# Substitutions in a minibinder for a bacterial dehydratase

The target is a bacterial dehydratase: MPGPGKTFDELSLGQVFLGGPRHVSRADIATFATVSGDHTALHCDDAYAATTPFRGVVAHGVLNLAVATGLAYDTGAFEGTVLAVRSMDVRFDRPVRPGDELRLRLKVLELDQRPKPDRGRVAFDVQLKNQEGRVVLSGRWSLLIRRQSG

The starting minibinder is: MRLKLEAEIPEDEFKAAGFEPEKEEEENSKVITERNEKKNTYRAIGYFSGDDSEALFKFLRKYSPFIV

All structures and outcomes here are computed, not measured, with each change judged by how a model rates the predicted interface.

1. How does the binder mutant K4W/K39I/I67S compare with the starting design? It is predicted to diminish binding. In the starting design, Lys4 lies in the binder's first strand, forming backbone hydrogen bonds with target Met88 and Val90 and resting against target Asp89. Ile67, in the binder's tail, meets target Gly61 and Phe92. The mutant cannot be placed reliably, so explanations are inferences: tryptophan removes a positive charge beside an acid, and serine gives up nonpolar surface. Moving Lys39's charge away from target Arg91 might help, but any gain is hidden. The starting design remains the running best.

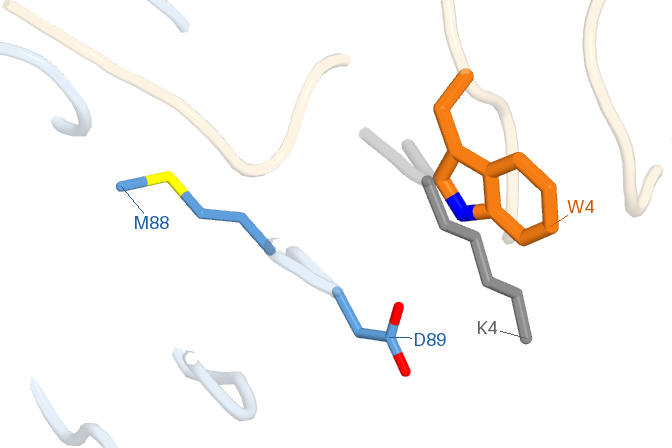
K4W overlaid on the earlier design's pose near target Met88 and Asp89, with the old side chain gray, the new one orange and target residues blue. Throughout, dashed lines are the polar contacts of just the one model drawn; the text counts only contacts that most of the models share.

2. What does R2I/E6F do to the same strand? The pair underperforms in silico and is dropped. Binder Arg2 makes backbone hydrogen bonds with target Arg86 and Met88, while Glu6 makes one with target Val90 and forms a salt bridge to target Arg91. The mutant has no dependable binding mode. Both new residues could still pair as a strand, so the likelier problem is oily side chains on a polar face, with the salt bridge forfeited.

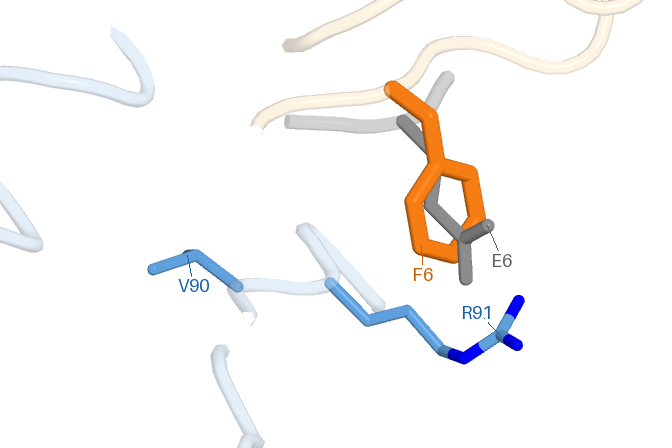
E6F beside target Val90 and Arg91.

3. How does the tail respond to P65L/I67K/V68W? These substitutions are predicted to be deleterious and are not kept. Binder Pro65 only grazes target Thr40 and Leu42, but Ile67 lies against target Phe92, and Val68 nestles among target Phe54, Val58 and Pro95. No trustworthy complex emerges. Lysine may bring an unwelcome charge to this nonpolar surface, and tryptophan may be too large for valine's space.

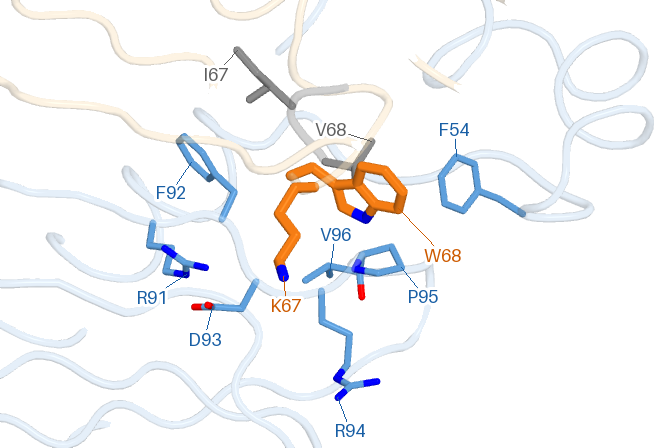
V68W and I67K near target Phe54, Phe92 and Pro95.

4. What follows from L3Q/L5I/S64A? The mutant is predicted to diminish binding and is set aside. Binder Leu3 contacts target Met88, Leu5 contacts target Val90 and Phe92, and Ser64 hydrogen-bonds to target Asp38 and Thr40. The new contacts are uncertain. Glutamine makes a nonpolar contact polar, isoleucine shifts a branch toward the backbone, and alanine removes a hydroxyl; any of these could contribute.

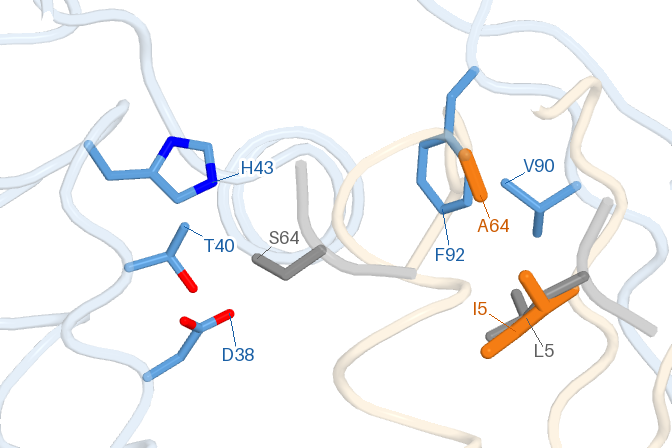
S64A and L5I overlaid on the earlier pose, near target Asp38, Thr40, Val90 and Phe92.

5. Where does K4Y/R61N stand against the running best? It underperforms in silico, so the starting design stays. Arg61, in the binder's second helix, only skims target Ser36 and Gly37, whereas Lys4 sits within the paired strand next to target Asp89. The model cannot settle on a placement. As in mutant 1, an aromatic ring replaces that lysine, which suggests the acidic neighbor matters, although neither mutant isolates the substitution.

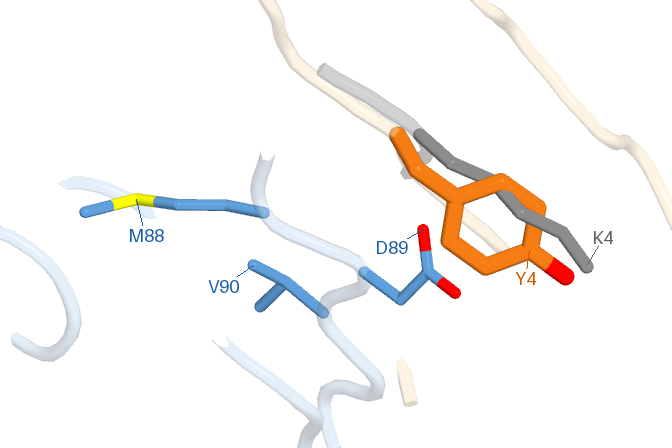
K4Y overlaid on the earlier pose, beside target Met88, Asp89 and Val90.

6. What is the effect of M1V/S64K/P65M? The combination is predicted to be deleterious and goes no further. Binder Met1 leans on target Val85, and Ser64 uses its short polar side chain at target Asp38 and Thr40. With the mutant's position unresolved, one possibility is that lysine is too long for this close approach, despite the nearby acid. Shortening Met1 or replacing the lightly engaged Pro65 could also matter.

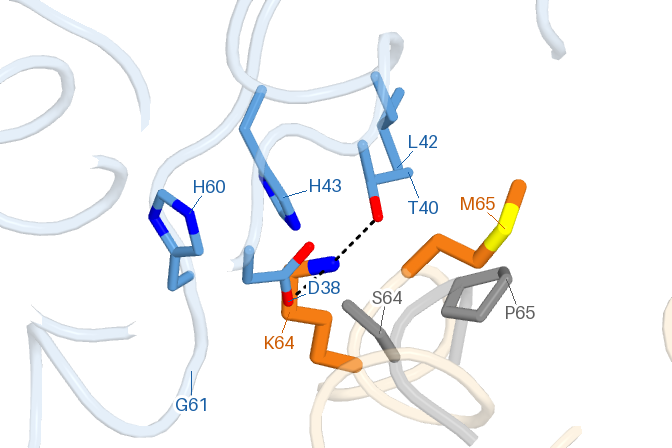
S64K and P65M near target Asp38, Thr40, Leu42 and His43.

7. How does R2Q/L3R/R61F fare? It is predicted to diminish binding, leaving the running best unchanged. Neighboring side chains in a strand point opposite ways: binder Arg2 lies over polar target Ser87, while Leu3 meets nonpolar target Met88. The mutant yields no credible arrangement, perhaps because it removes charge from the polar face and adds it to the oily one. The role of the substitution at peripheral Arg61 is unclear.

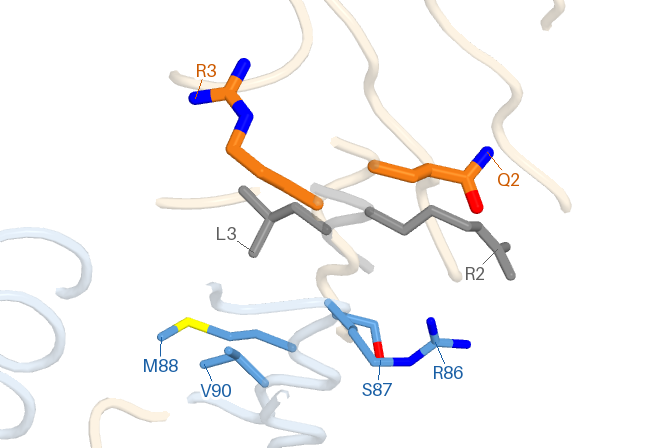
R2Q and L3R overlaid on the earlier pose, along target Arg86, Ser87, Met88 and Val90.

8. What happens with F19L/E20K? This mutant outperforms in silico and becomes the running best. Both positions lie in a binder loop, and neither touches the target consistently before or after. A smaller nonpolar side chain and a reversed charge might alter the binder's own fold, but the contacts do not explain the gain.

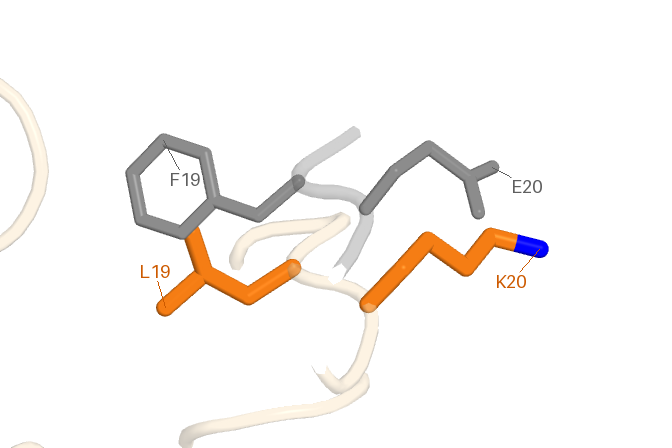
F19L and E20K, with no target residue near enough to draw.

9. How does the first strand respond to R2F/L3D/E6P? The substitutions are predicted to be strongly deleterious and are discarded. In the running best, binder Glu6 makes backbone hydrogen bonds with target Val90 and Phe92, and Arg2 does so with target Arg86 and Met88. The mutant's docking is unreliable. Proline lacks the amide hydrogen used in strand pairing, aspartate would put a charge where Leu3 meets target Met88, and phenylalanine removes Arg2's polarity, so all three are plausible causes.

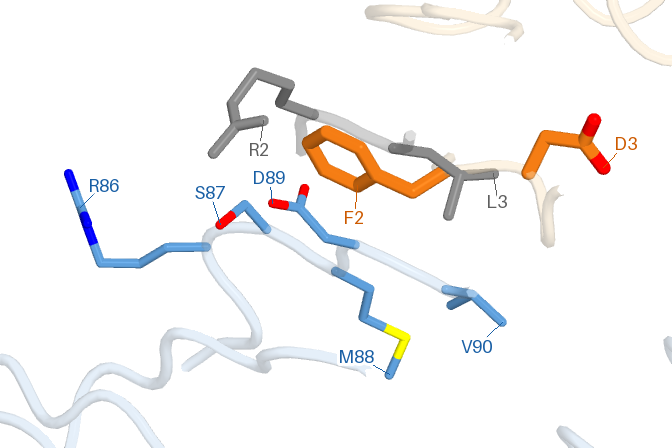
R2F and L3D overlaid on the earlier pose, along target Arg86 through Val90.

10. What does L3Q/L5M/L60M do? It is predicted to diminish binding sharply and is not adopted. All three binder leucines meet nonpolar target residues: Leu3 at Met88, Leu5 at Val90 and Phe92, and Leu60, from the second helix, at Val62. No clear binding mode remains. Methionine is hydrophobic but more flexible than leucine and may fit less snugly. L3Q recurs from mutant 4, making it a suspect, though it is never tested alone.

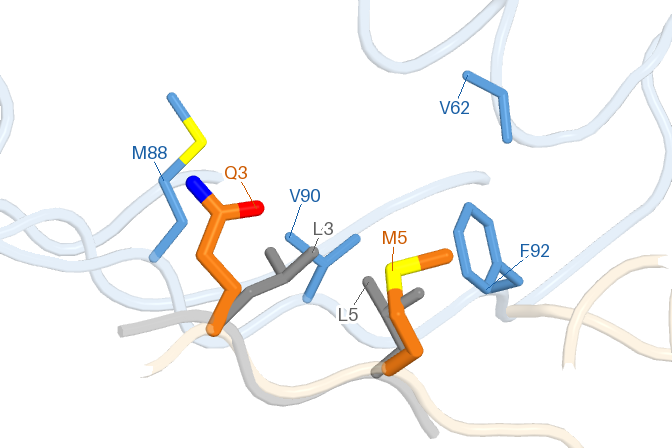
L5M and L3Q overlaid on the earlier pose, near target Val62, Met88, Val90 and Phe92.

11. How does M1W/K4L/L60N compare? It underperforms in silico by a wide margin, and mutant 8 remains the running best. Binder Met1 contacts target Val85, Lys4 contacts target Asp89, and Leu60 contacts target Val62. The replacements cannot be located with confidence. Leucine, like the aromatics tried at position 4, offers the acid no complementary charge. Asparagine at a nonpolar contact and a bulky tryptophan at the terminus may add to the cost.

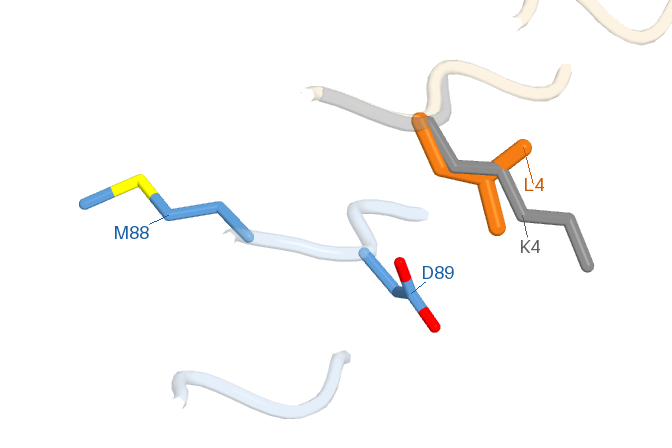
K4L overlaid on the earlier pose, beside target Met88 and Asp89.

12. What comes of R2T/S64I? The pair is predicted to be highly deleterious and is left behind. Binder Arg2 pairs with the target strand and covers target Ser87, while Ser64 now hydrogen-bonds to target Thr40. The modelled complex is too uncertain to show new contacts. Threonine suits strands but lacks arginine's reach and charge. Isoleucine, like alanine and lysine before it, lacks serine's hydroxyl, consistent with a preference for a small polar residue at position 64.

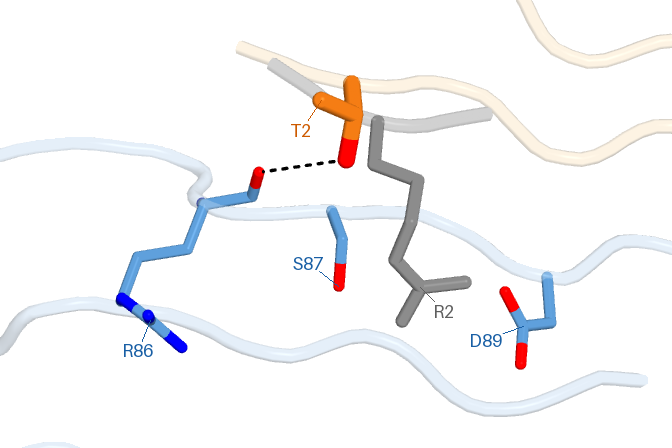
R2T near target Arg86, Ser87 and Asp89.

13. What is the effect of K23I/E27K/S53T/P65E? The mutant is predicted to boost binding and takes over as the running best. Binder Pro65 only brushes target Leu42 and Phe54, whereas Glu65 lies against the helical target residue Tyr48 and hydrogen-bonds to it. A carboxylate is a good partner for a tyrosine hydroxyl, something the leucine and methionine tried here cannot offer. This is an appealing explanation, but the other three substitutions, though without lasting target contacts, may share the credit.

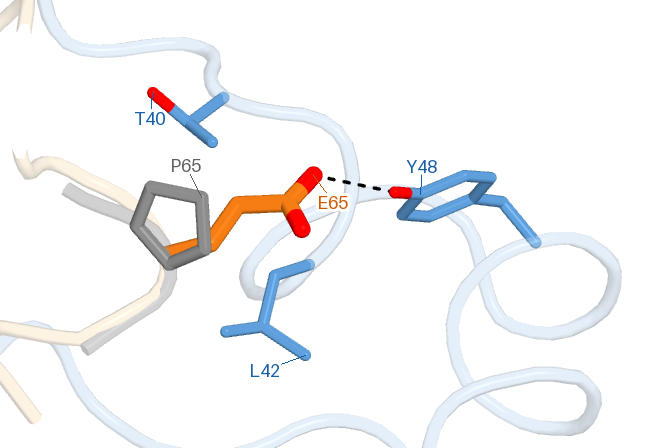
P65E near target Thr40, Leu42 and Tyr48.

14. Where does L3W/E13K/L60H/V68S stand? It is predicted to diminish binding greatly and is not carried forward. Binder Leu3 and Leu60 touch target Met88 and Val62, Glu13 in the first helix touches target Pro53, and Val68 sits among target Phe54, Val58 and Pro95. The mutant finds no convincing placement. Serine would leave Val68's nonpolar niche poorly filled, but added bulk at position 3, reversed charge at 13 and polarity at 60 prevent a single diagnosis.

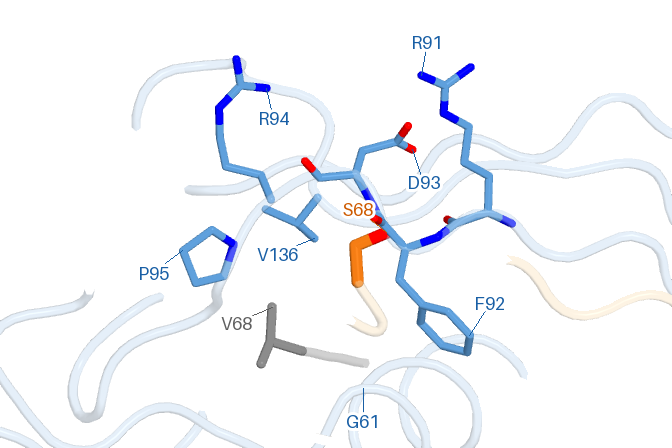
V68S overlaid on the earlier pose, near target Gly61, Phe92 and Pro95.

15. What happens with A7F/Y47E/D52A? These substitutions are predicted to be beneficial, and the mutant becomes the running best. Binder Ala7 makes no persistent target contact, but Phe7 reaches target Phe92, plausibly extending the first strand's nonpolar face with a ring-to-ring contact. Positions 47 and 52 stay off the interface, though indirect effects are possible. Elsewhere, binder Glu6 regains its salt bridge with target Arg91, while Leu3 and Leu60 loosen from target Met88 and Val62, so those two contacts appear negotiable.

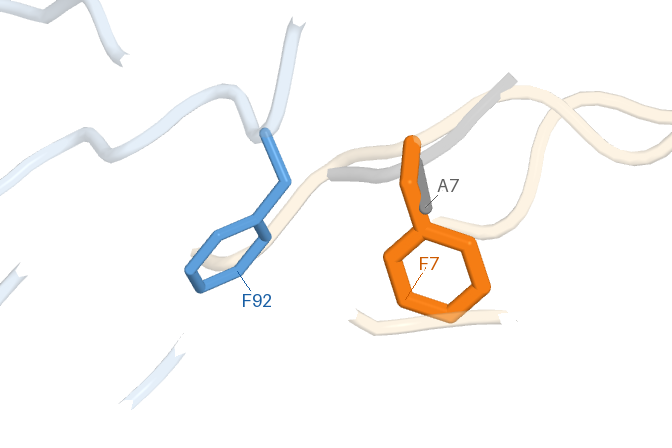
A7F beside target Phe92.

16. How does the tail respond to E65D/V68D? The mutant underperforms badly in silico and is dropped. Binder Glu65 hydrogen-bonds to target Tyr48, and Val68 contacts target Phe54, Val58 and Pro95 while its backbone bonds to target Asn64. Neither aspartate can be positioned reliably. The first keeps the charge but may fall short of the tyrosine, and the second would put a charge in nonpolar surroundings. Together with the tryptophan and serine mutants, this suggests position 68 suits a compact hydrophobe.

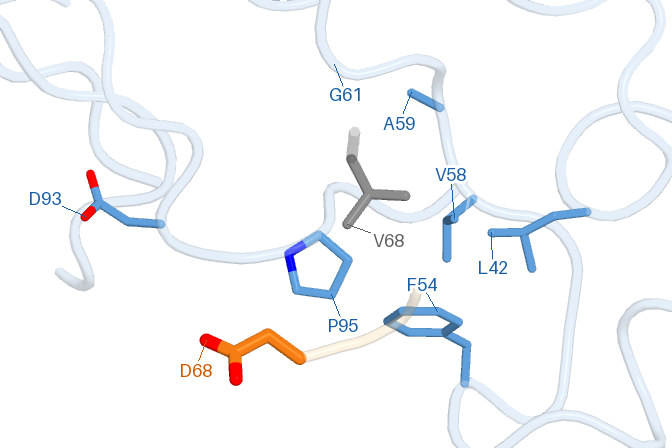
V68D overlaid on the earlier pose, near target Phe54, Val58 and Pro95.

17. What does E24I/R35Y/F57Q do? It is predicted to boost binding and is adopted as the running best. These positions, in the binder's second strand, third strand and second helix, have no regular target contact in either design. Isoleucine and tyrosine favor strands and glutamine favors helices, so the fold may be better supported. Binder Glu13 also returns to target Pro53, but the contacts do not show which substitution is responsible.

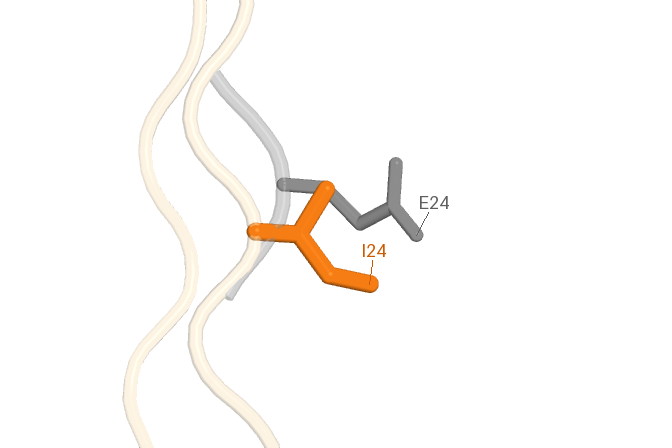
E24I, with no target residue within drawing range.

18. How does M1Q/L3M/K4R fare? It is predicted to be strongly deleterious, so mutant 17 stays. By now binder Met1 only grazes target Val85 and Arg86, and Leu3 only grazes target Met88, while Lys4 retains its strand pairing and its contact with target Asp89. The mutant's placement is doubtful. Arginine preserves the positive charge, so charge at position 4 does not guarantee a good outcome. Lysine's slimmer shape may matter, or the cost may come from positions 1 and 3.

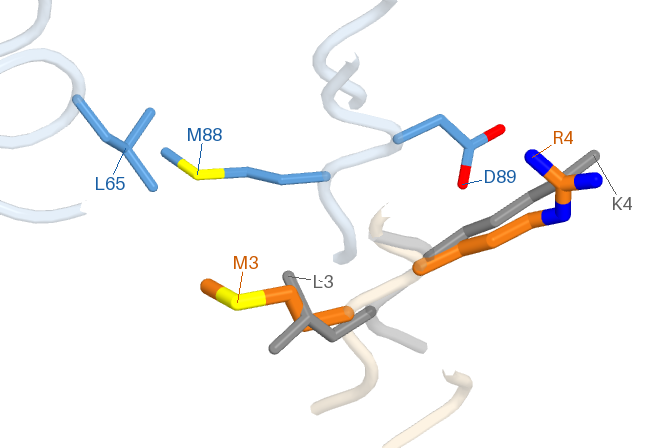
K4R and L3M near target Leu65, Met88 and Asp89.

19. What follows from T33V/K38E? The pair outperforms in silico and is kept. Position 33 lies in the binder's third strand and position 38 in a loop, both without sustained target contact before or after. Valine swaps threonine's hydroxyl for a methyl group and glutamate reverses a charge, but the contacts offer no explanation for the improvement.

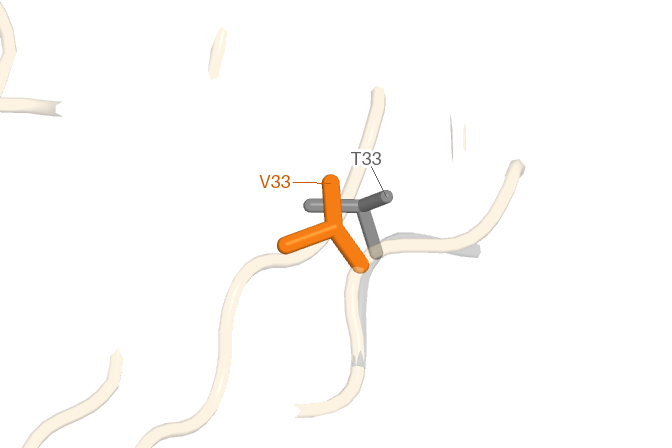
T33V, with no target residue close enough to show.

Mutant 19 is the best design overall. It combines the substitutions of mutants 8, 13, 15, 17 and 19, has a confidently modelled interface and far outperforms the starting design in silico.

Its sequence is: MRLKLEFEIPEDEFKAAGLKPEIIEEKNSKVIVEYNEEKNTYRAIGEFSGDATEALQKFLRKYSEFIV

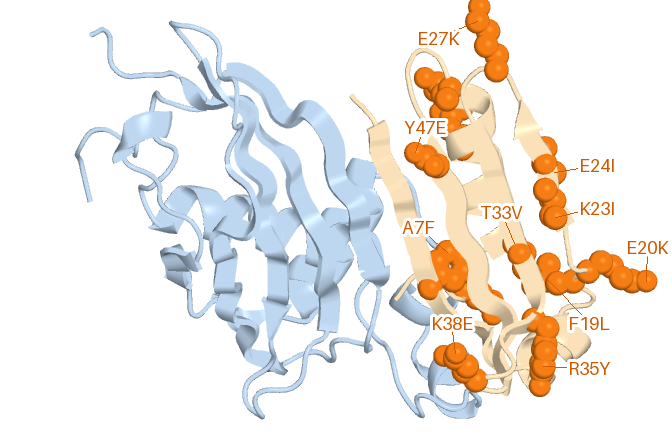
The whole final complex, with the target pale blue, the binder pale orange and side chains that differ from the start as orange spheres.

The predictions favor a binder that pairs a strand with target Arg86 through Phe92, using the backbones of positions 2, 4 and 6. The polar face of that strand complements the target: binder Arg2 ends up in a salt bridge with target Asp89, Lys4 lies against the same acid, and Glu6 lies against target Arg91. Nonpolar side chains supply the rest, with binder Met1 at target Met88, Leu5 at target Val90 and Phe92, and Phe7 at target Phe92.

In the tail, the predictions favor a small polar residue at 64 beside target Thr40 and a glutamate at 65 reaching target Tyr48. They also favor compact hydrophobes at the end: Ile67 against target Phe92, its backbone bonded to target Gly61, and Val68 among target Phe54, Val58 and Pro95. Binder Glu13 adds a contact with target Pro53.

The computed results argue against proline in the paired strand, oily residues on its polar face, charges on its nonpolar face, and polar or oversized residues at 67 and 68. Every mutant carries several substitutions, so these preferences remain inferences. The predicted gains all come from leaving the established side chains in place while changing unused or lightly engaged positions, many of them away from the interface.